Q: The target is ribosome hibernation promoting factor from Betaproteobacteria, possibly a single domain: MDITITGQNIEITEALESLIHEKFNKITRHFENITDVKFILKTENHNHIAECKLHLMHSEIFSDASGSDMYKVIDDLIHKIDRQVIKIKEKTKDHHQSEGVVRKHNQ

The starting nanobody, numbered sequentially along its chain, is: QVQLVESGGGLVQAEGSLRLSCLVSGDLSSDYSVGWYRQAPGKQREFVARIRGGHIKSYADSVRGRFTISKDNSKKTLYLQMGSLQPEDTAVYYCRLTDKGDYWGQGTQVTVSS

Modelled complex:
């Protein structure tokens, strides 16, 4: 899985890279079906924006966050993505159970 | 103790492609960052792309979707594949590595003609 980070009107520093990697590990620790993830970080006047597109085997997740502090914005974005990943994880579990193609899984 | 040797620069027509190489030698930790910066005449040096840990890739917006950074660990070589080149991409391209210290290559000229 590759992580791609792009900056618009902001330089992607090593500190921002490290923050994204650390926070995104929260998701990868419990969800394995990510093929690719792309982040876009933007600065416009005093507003910071972060966007994330997460490619999965069967779908995509897109989310964004904004605020006055890019570090907080990234944390908010990761939290939003994590919630969506959890919903997909639960939906996939229910789909497998309802179709009778159920394999034993660890919880 | 760390050396960076750039190659692959040259003259190319607009919409063309070019691949830059940066040979990395020396004693490196397991978690170093290596990438490309560029400087056009009369402008400040600007970030182009970086790769860290082999899987974290960062890009400036001006090159997003046109440039691809990659690394071949067996050859200890960093690559910048540049596509859809425009005259605004004309610059001296520098390889930069950050580990315990901060290291720069000598630069390689890329000139894009219209």
């Amino acid at each position: 899985m590759d992580i791609t980070i792009t900056g618009q009107n902001i330089e992607i520093t090593e500190a921002l890279e490290s923050l994204i990697h650390e926070k995104f590990n929260k998701i990868t620790r419990h969800f394995e079906n990510i093929t690719d993830v792309k982040f876009i970080l933007k600065t416009e006047n005093h507003n910071h924006i972060a966007e994330c597109k997460l490619h999965l085997m069967h779908s995509e997740i897109f989310s964004d966050a904004s605020g006055s502090d890019m570090y907080k914005v990234i944390d908010d974005l990761i939290h939003k993505i994590d919630r969506q990943v959890i919903k997909i994880k639960e939906k996939t579990k229910d789909h497998h159970q309802s179709e009778g193609v159920v394999r034993k899984h660890n919880q | 103790q760390v050396q960076l040797v750039e190659s692959g620069g040259g003259l190319v027509q607009a919409e063309g492609s070019l691949r830059l190489s940066c040979l990395v030698s020396g004693d490196l930790s397991s978690d170093y960052s290596v990438g490309w910066y560029r400087q056009a005449p009369g402008k400040q040096r600007e970030f182009v792309a970086r790769i860290r840990g082999g899987h974290i890739k960062s890009y400036a917006d001006s090159v997003r979707g046109r440039f691809t950074i990659s690394k071949d660990n067996s050859k200890k070589t960093l690559y910048l594949q540049m596509g859809s080149l425009q005259p605004e991409d004309t610059a001296v391209y520098y390889c930069r590595l950050t580990d315990k210290g901060d290291y720069w290559g000598q630069g390689t000229q890329v000139t894009v003609s219209s």

A: All structures and binding changes here are computed predictions, not measurements.

Q: The first mutant has binder swaps S33E and S58L. S33 hydrogen-bonds to target E14, while S58 lies against target I5 and I12 and hydrogen-bonds to E17. Does the pair tend to improve or spoil binding?

A: It is predicted to spoil it badly, so the starting design stays. No reliable pose emerges. Glutamate may repel target E14, and leucine cannot hydrogen-bond to E17.

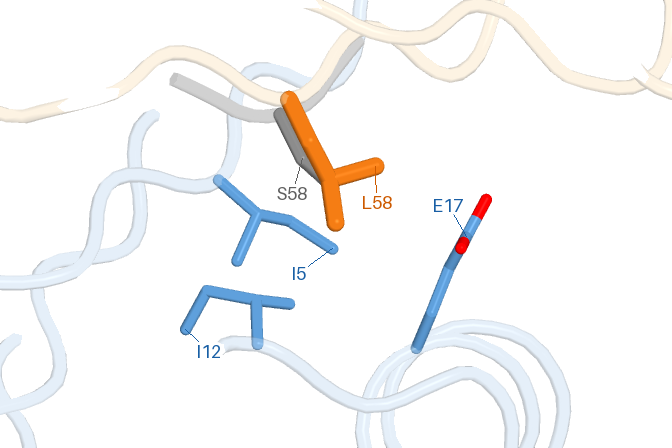
S58L near target I5, I12 and E17, with the old side chain gray, the new orange and target residues blue. Throughout, dashed lines are the polar contacts of just the one model drawn; the text follows the consensus of the predictions, so the two can differ.

Q: Binder R52 hydrogen-bonds to target S18 and the E14 backbone, H55 pairs backbones with I3, S33 contacts E14, and D102 has no steady partner. What happens with S33A, R52F, H55I and D102E?

A: Predicted binding improves, making this the best design so far. F52 rests against target E17, S18 and H21, A33 still meets E14, I55 keeps the backbone bond, and E102 stays free. Binder I56 gains contact with I5 and R96 forms a salt bridge with E14, while Y59 and D61 lose hydrogen bonds to G7 and Q8. The ring may suit the helix surface, but no swap is isolated.

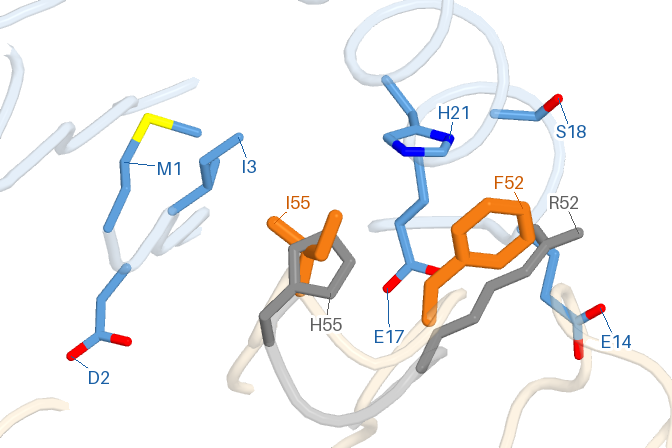
R52F and H55I near target I3, E17, S18 and H21.

Q: Binder K57 makes backbone hydrogen bonds with target I3 and I5. Could K57G cost the binder some grip?

A: Yes, the predicted grip loosens sharply, with no dependable pose, so lysine stays. Glycine could make the same bonds, which suggests the lysine side chain matters too, perhaps by favoring the extended shape that strand pairing needs.

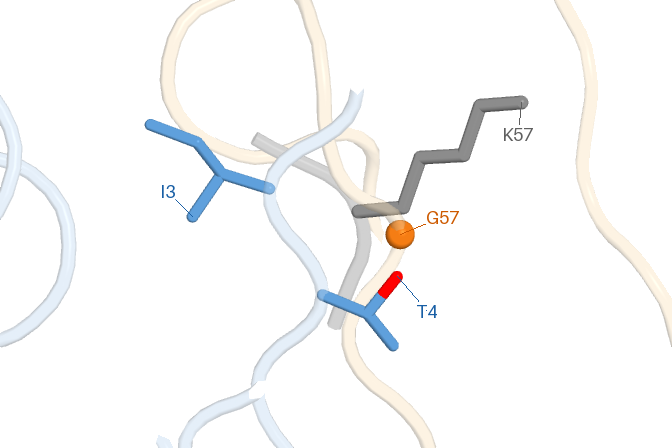
K57G overlaid on the earlier pose, near target I3 and T4.

Q: Binder R50 forms a salt bridge with target E17 and bonds to the I12 backbone. F52 covers the helix, S58 bonds to E17, and Y59 touches T4 and pairs with I5. What would you expect from R50Y, F52L, S58N and Y59N?

A: Probably much weaker binding than the best design so far, with no trustworthy placement. Losing a positive charge beside target E14 and E17 is one plausible cause.

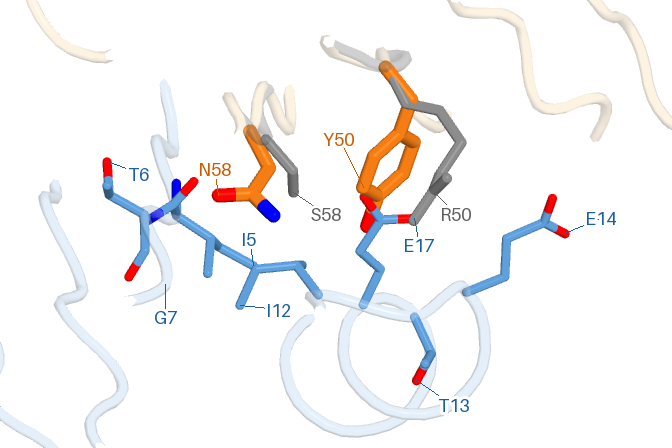
R50Y and S58N overlaid on the earlier pose, near target I12, E14 and E17.

Q: Binder I56 nestles among target I3, I5, E17 and H21, and T98 hydrogen-bonds to E14. I55 and Y59 pair with the target strand. Do I55G, I56W, Y59L and T98H improve or spoil binding?

A: They are predicted to spoil it severely and are dropped. The pose is uncertain. Tryptophan may be too large to sit between strand and helix, though the other swaps could contribute.

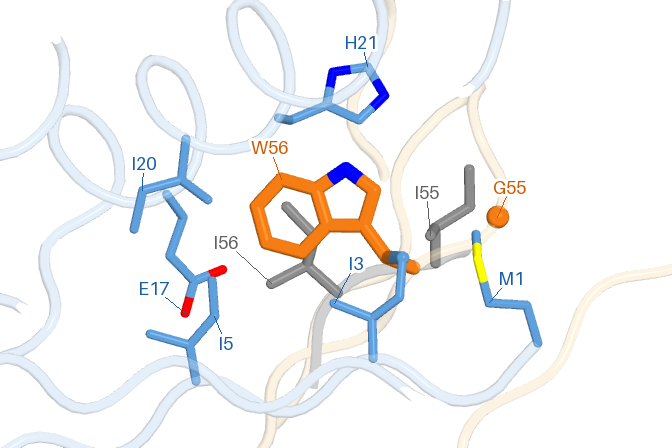
I56W and I55G near target I3, I5, E17 and H21.

Q: What happens if we go with I55P and Y59W? These binder residues pair with target I3 and I5 respectively, and Y59 also touches T4.

A: Predicted binding gets much weaker, so neither is kept. P55 and W59 retain those same contacts, which leaves the drop unexplained.

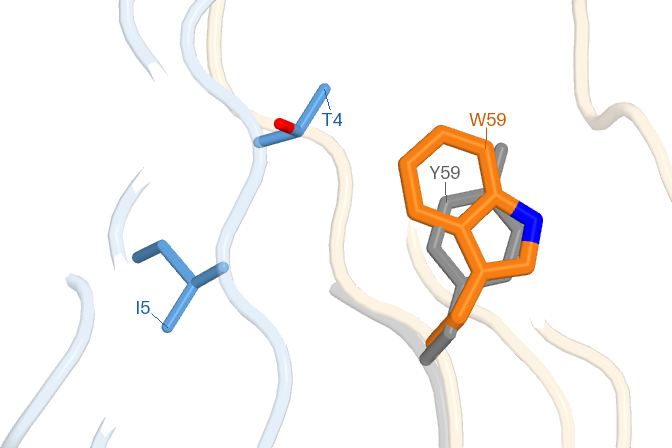
Y59W near target T4 and I5.

Q: Binder L28 and K100 have no steady partners, while I55 and K57 bond to the target strand. Could L28I, I55G, K57R and K100R cost some grip?

A: Yes, a great deal in the prediction, and the mutant is set aside without a credible pose. Altering both strand-pairing residues may unsettle their alignment, even with the positive charge preserved.

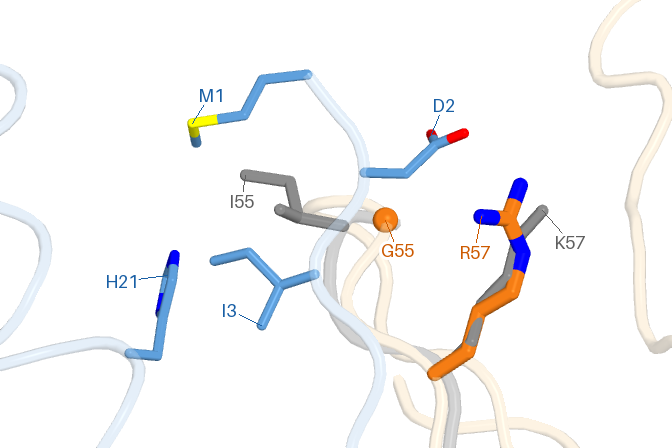
K57R and I55G overlaid on the earlier pose, near target D2, I3 and H21.

Q: Binder F52 lies over target E17, S18 and H21, and K57 pairs with I3 and I5. What would you expect F52I and K57N to do?

A: Probably weaken binding greatly, so both are discarded. No clear pose forms. Isoleucine lacks the ring's flat face, and asparagine generally favors strands less than lysine does.

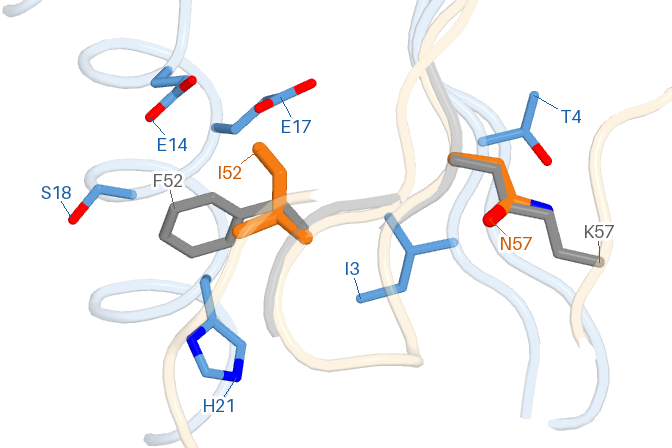
F52I and K57N overlaid on the earlier pose, near target I3, E17, S18 and H21.

Q: Binder A33 meets target E14, F52 the helix, S58 both I12 and E17, and Y59 both T4 and I5. Do A33M, F52N, S58N and Y59Q tend to help or harm?

A: They do heavy harm to predicted binding, and the best design so far stands. The placement is unreliable. Removing both rings while enlarging two small residues may ruin the fit.

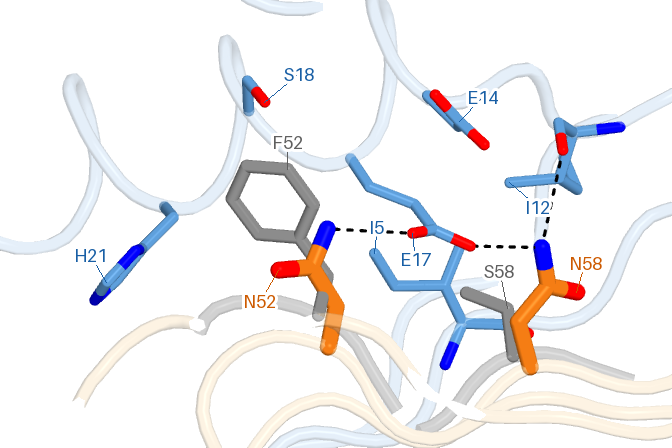
S58N and F52N near target I12, E17, S18 and H21.

Q: Binder I56 sits between the target's strand and helix, S58 bonds to E17, Y59 touches T4, and T98 bonds to E14. What happens with I56F, S58G, Y59W and T98S?

A: Computed binding falls steeply, without a settled pose, and none is retained. Phenylalanine may crowd the groove, and glycine lacks the hydroxyl that bonds to target E17.

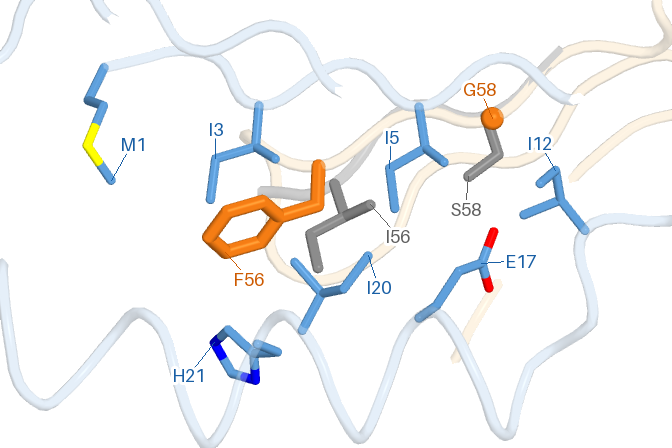
I56F and S58G overlaid on the earlier pose, near target I5, I12, E17 and H21.

Q: Could I56Y and T98Y loosen the grip? Binder I56 touches target I3, I5, E17 and H21, and T98 contacts E14.

A: Yes, the modelled grip loosens drastically, so both are rejected. No convincing complex appears. Every aromatic at 56 has fared badly, suggesting limited room, though each came with a swap at 98.

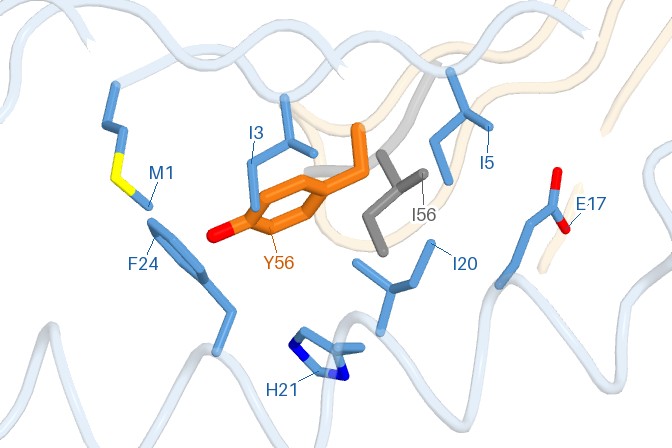
I56Y overlaid on the earlier pose, near target I3, I5, H21 and F24.

Q: Binder I55 shares a backbone bond with target I3, and T98 hydrogen-bonds to E14. What would you expect of I55F and T98L?

A: Probably far weaker binding, so we keep the best design so far. The pose is doubtful. Leucine offers target E14 no side-chain hydrogen bond, but phenylalanine could also be responsible.

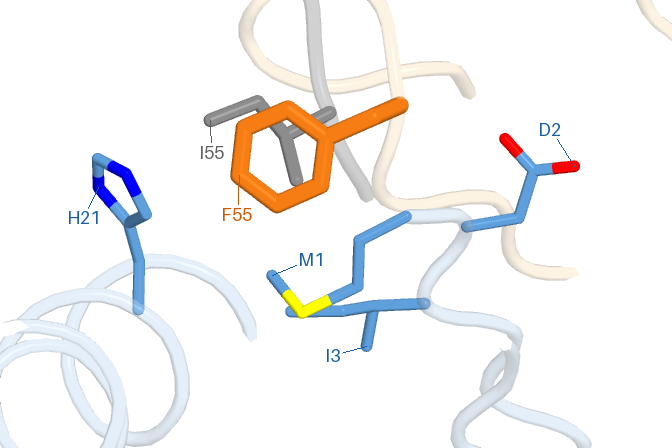
I55F overlaid on the earlier pose, near target M1, I3 and H21.

Q: Binder R50 contacts target I12, E14 and E17, and K57 pairs with the strand. Do R50N and K57E improve or spoil binding?

A: They are predicted to spoil it badly and go no further. No firm pose results. Removing one positive charge and reversing another likely suits this acidic surface poorly.

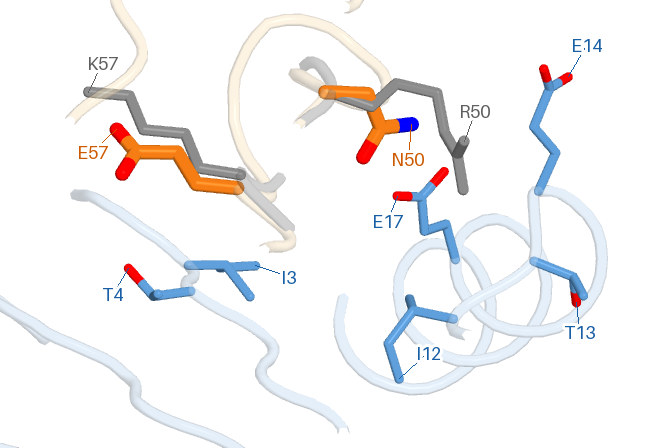
R50N and K57E overlaid on the earlier pose, near target I3, I12, E14 and E17.

Q: Binder F52 rests on target E17, S18 and H21, while K100 has no lasting contact. What happens with F52Y and K100R?

A: Predicted binding improves, and this becomes the best design so far. Y52 touches the same residues and R100 stays unengaged. A ring with a hydroxyl may suit this polar patch, but the contacts don't reveal which swap helps.

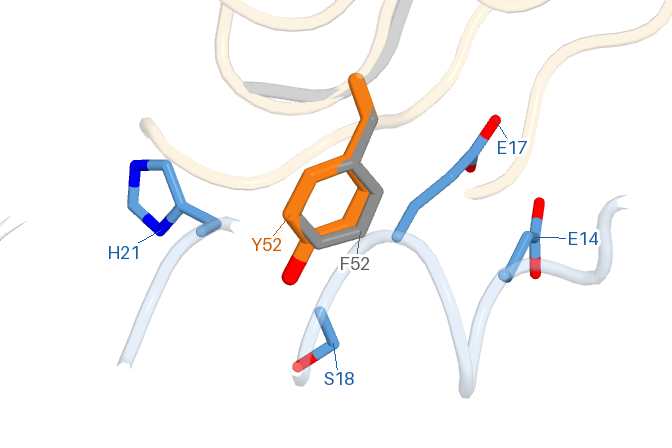
F52Y near target E14, E17, S18 and H21.

Q: Binder D31 has no steady partner, and S58 touches target I12 and bonds to E17. Could D31I and S58K cost some grip?

A: Yes, the predicted loss is large, and both are dropped. The binder finds no dependable position. Lysine could in principle pair with target E17, but may not fit where serine does.

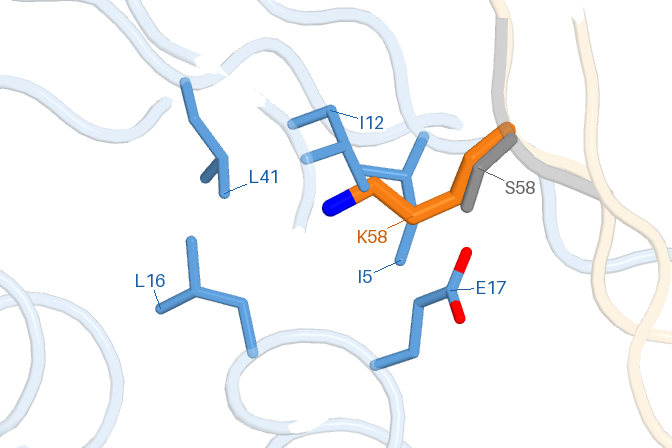
S58K overlaid on the earlier pose, near target I5, I12 and E17.

Q: Binder Y32 makes no steady contact, A33 just grazes target E14, and Y52 covers the helix. K57 now adds a salt bridge with target D2 to its strand pairing. What would you expect from Y32S, A33S, Y52L and K57R?

A: Probably much weaker binding, with an unresolved pose, so nothing carries forward. Losing the ring at 52 may hurt, though arginine at 57 has also appeared in another poor mutant.

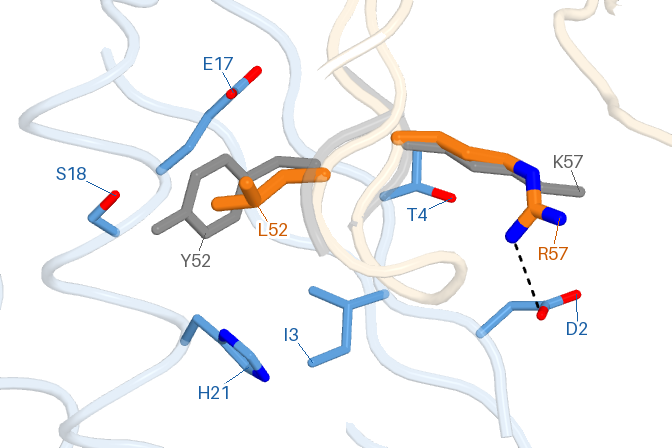
K57R and Y52L near target D2, I3, E17, S18 and H21.

Q: Binder K57 contacts target D2, I3 and I5, and S58 contacts I12 and E17. Do K57N and S58I tend to improve or spoil binding?

A: They spoil predicted binding severely, leaving the best design so far in place. No pose is convincing. Asparagine cannot form the salt bridge, and isoleucine trades a hydroxyl for bulk, so either may contribute.

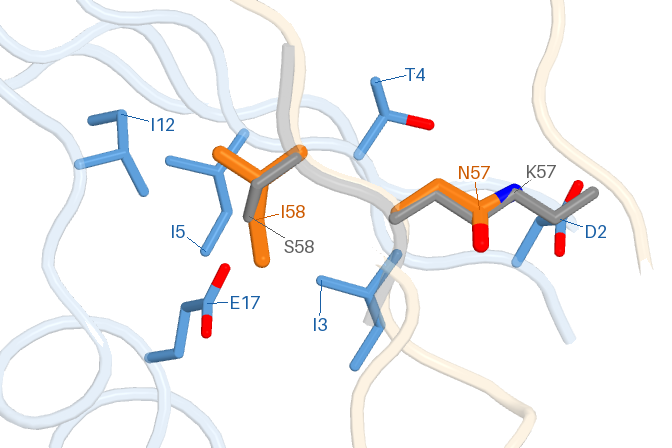
S58I and K57N overlaid on the earlier pose, near target D2, I5, I12 and E17.

Q: Binder G53 has no steady contact with the target. What happens if we go with G53R?

A: Predicted binding improves, and the swap is kept. R53 makes no steady contact either, but binder F47 gains contact with target E11, and Y52 with E14. The effect seems indirect, perhaps through a stiffer loop or added positive charge.

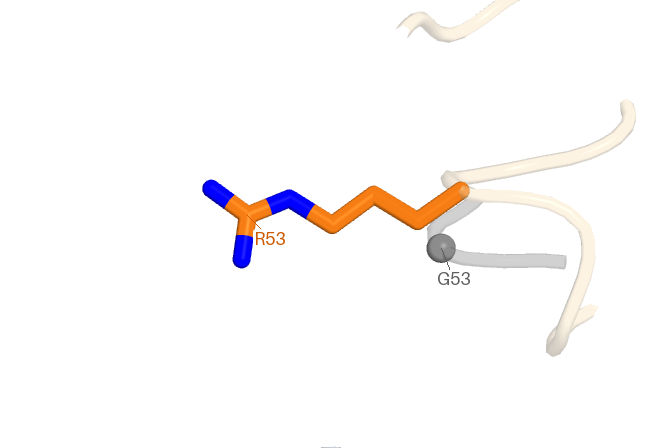
G53R, with no target residue close enough to be drawn.

Q: Which design is best overall?

A: That last mutant, which carries S33A, R52Y, G53R, H55I, K100R and D102E. It has a confidently modelled interface and is predicted to bind far better than the start: QVQLVESGGGLVQAEGSLRLSCLVSGDLSSDYAVGWYRQAPGKQREFVARIYRGIIKSYADSVRGRFTISKDNSKKTLYLQMGSLQPEDTAVYYCRLTDRGEYWGQGTQVTVSS

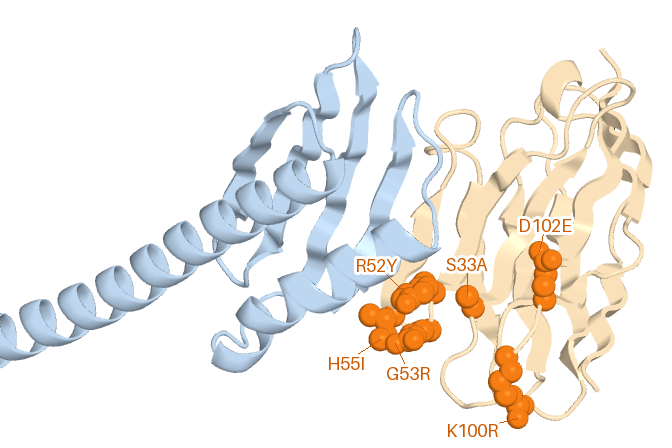
The final complex, with the target pale blue, the binder pale orange and side chains that differ from the start as orange spheres.

Q: What does this target want from a binder?

A: The predictions favor a CDR2 strand whose backbone pairs with target I3, I5 and G7, through binder K57, Y59 and D61. Beside it, they favor a compact hydrophobic I56 between strand and helix, I55 against target H21, and a small S58 bonding to E17. Target E14 and E17 suit positive and hydroxyl partners, supplied by binder R50, R96 and T98. An aromatic ring at 52 lies along the helix, and arginine at 53 helps without steady contact.

They disfavor glycine at 57, the one loss traced to a single swap. Less certainly, because these came in combinations, avoid aromatics at 56, replacing S58, Y59 or T98, losing the ring at 52, and removing positive charge from 50 or 57.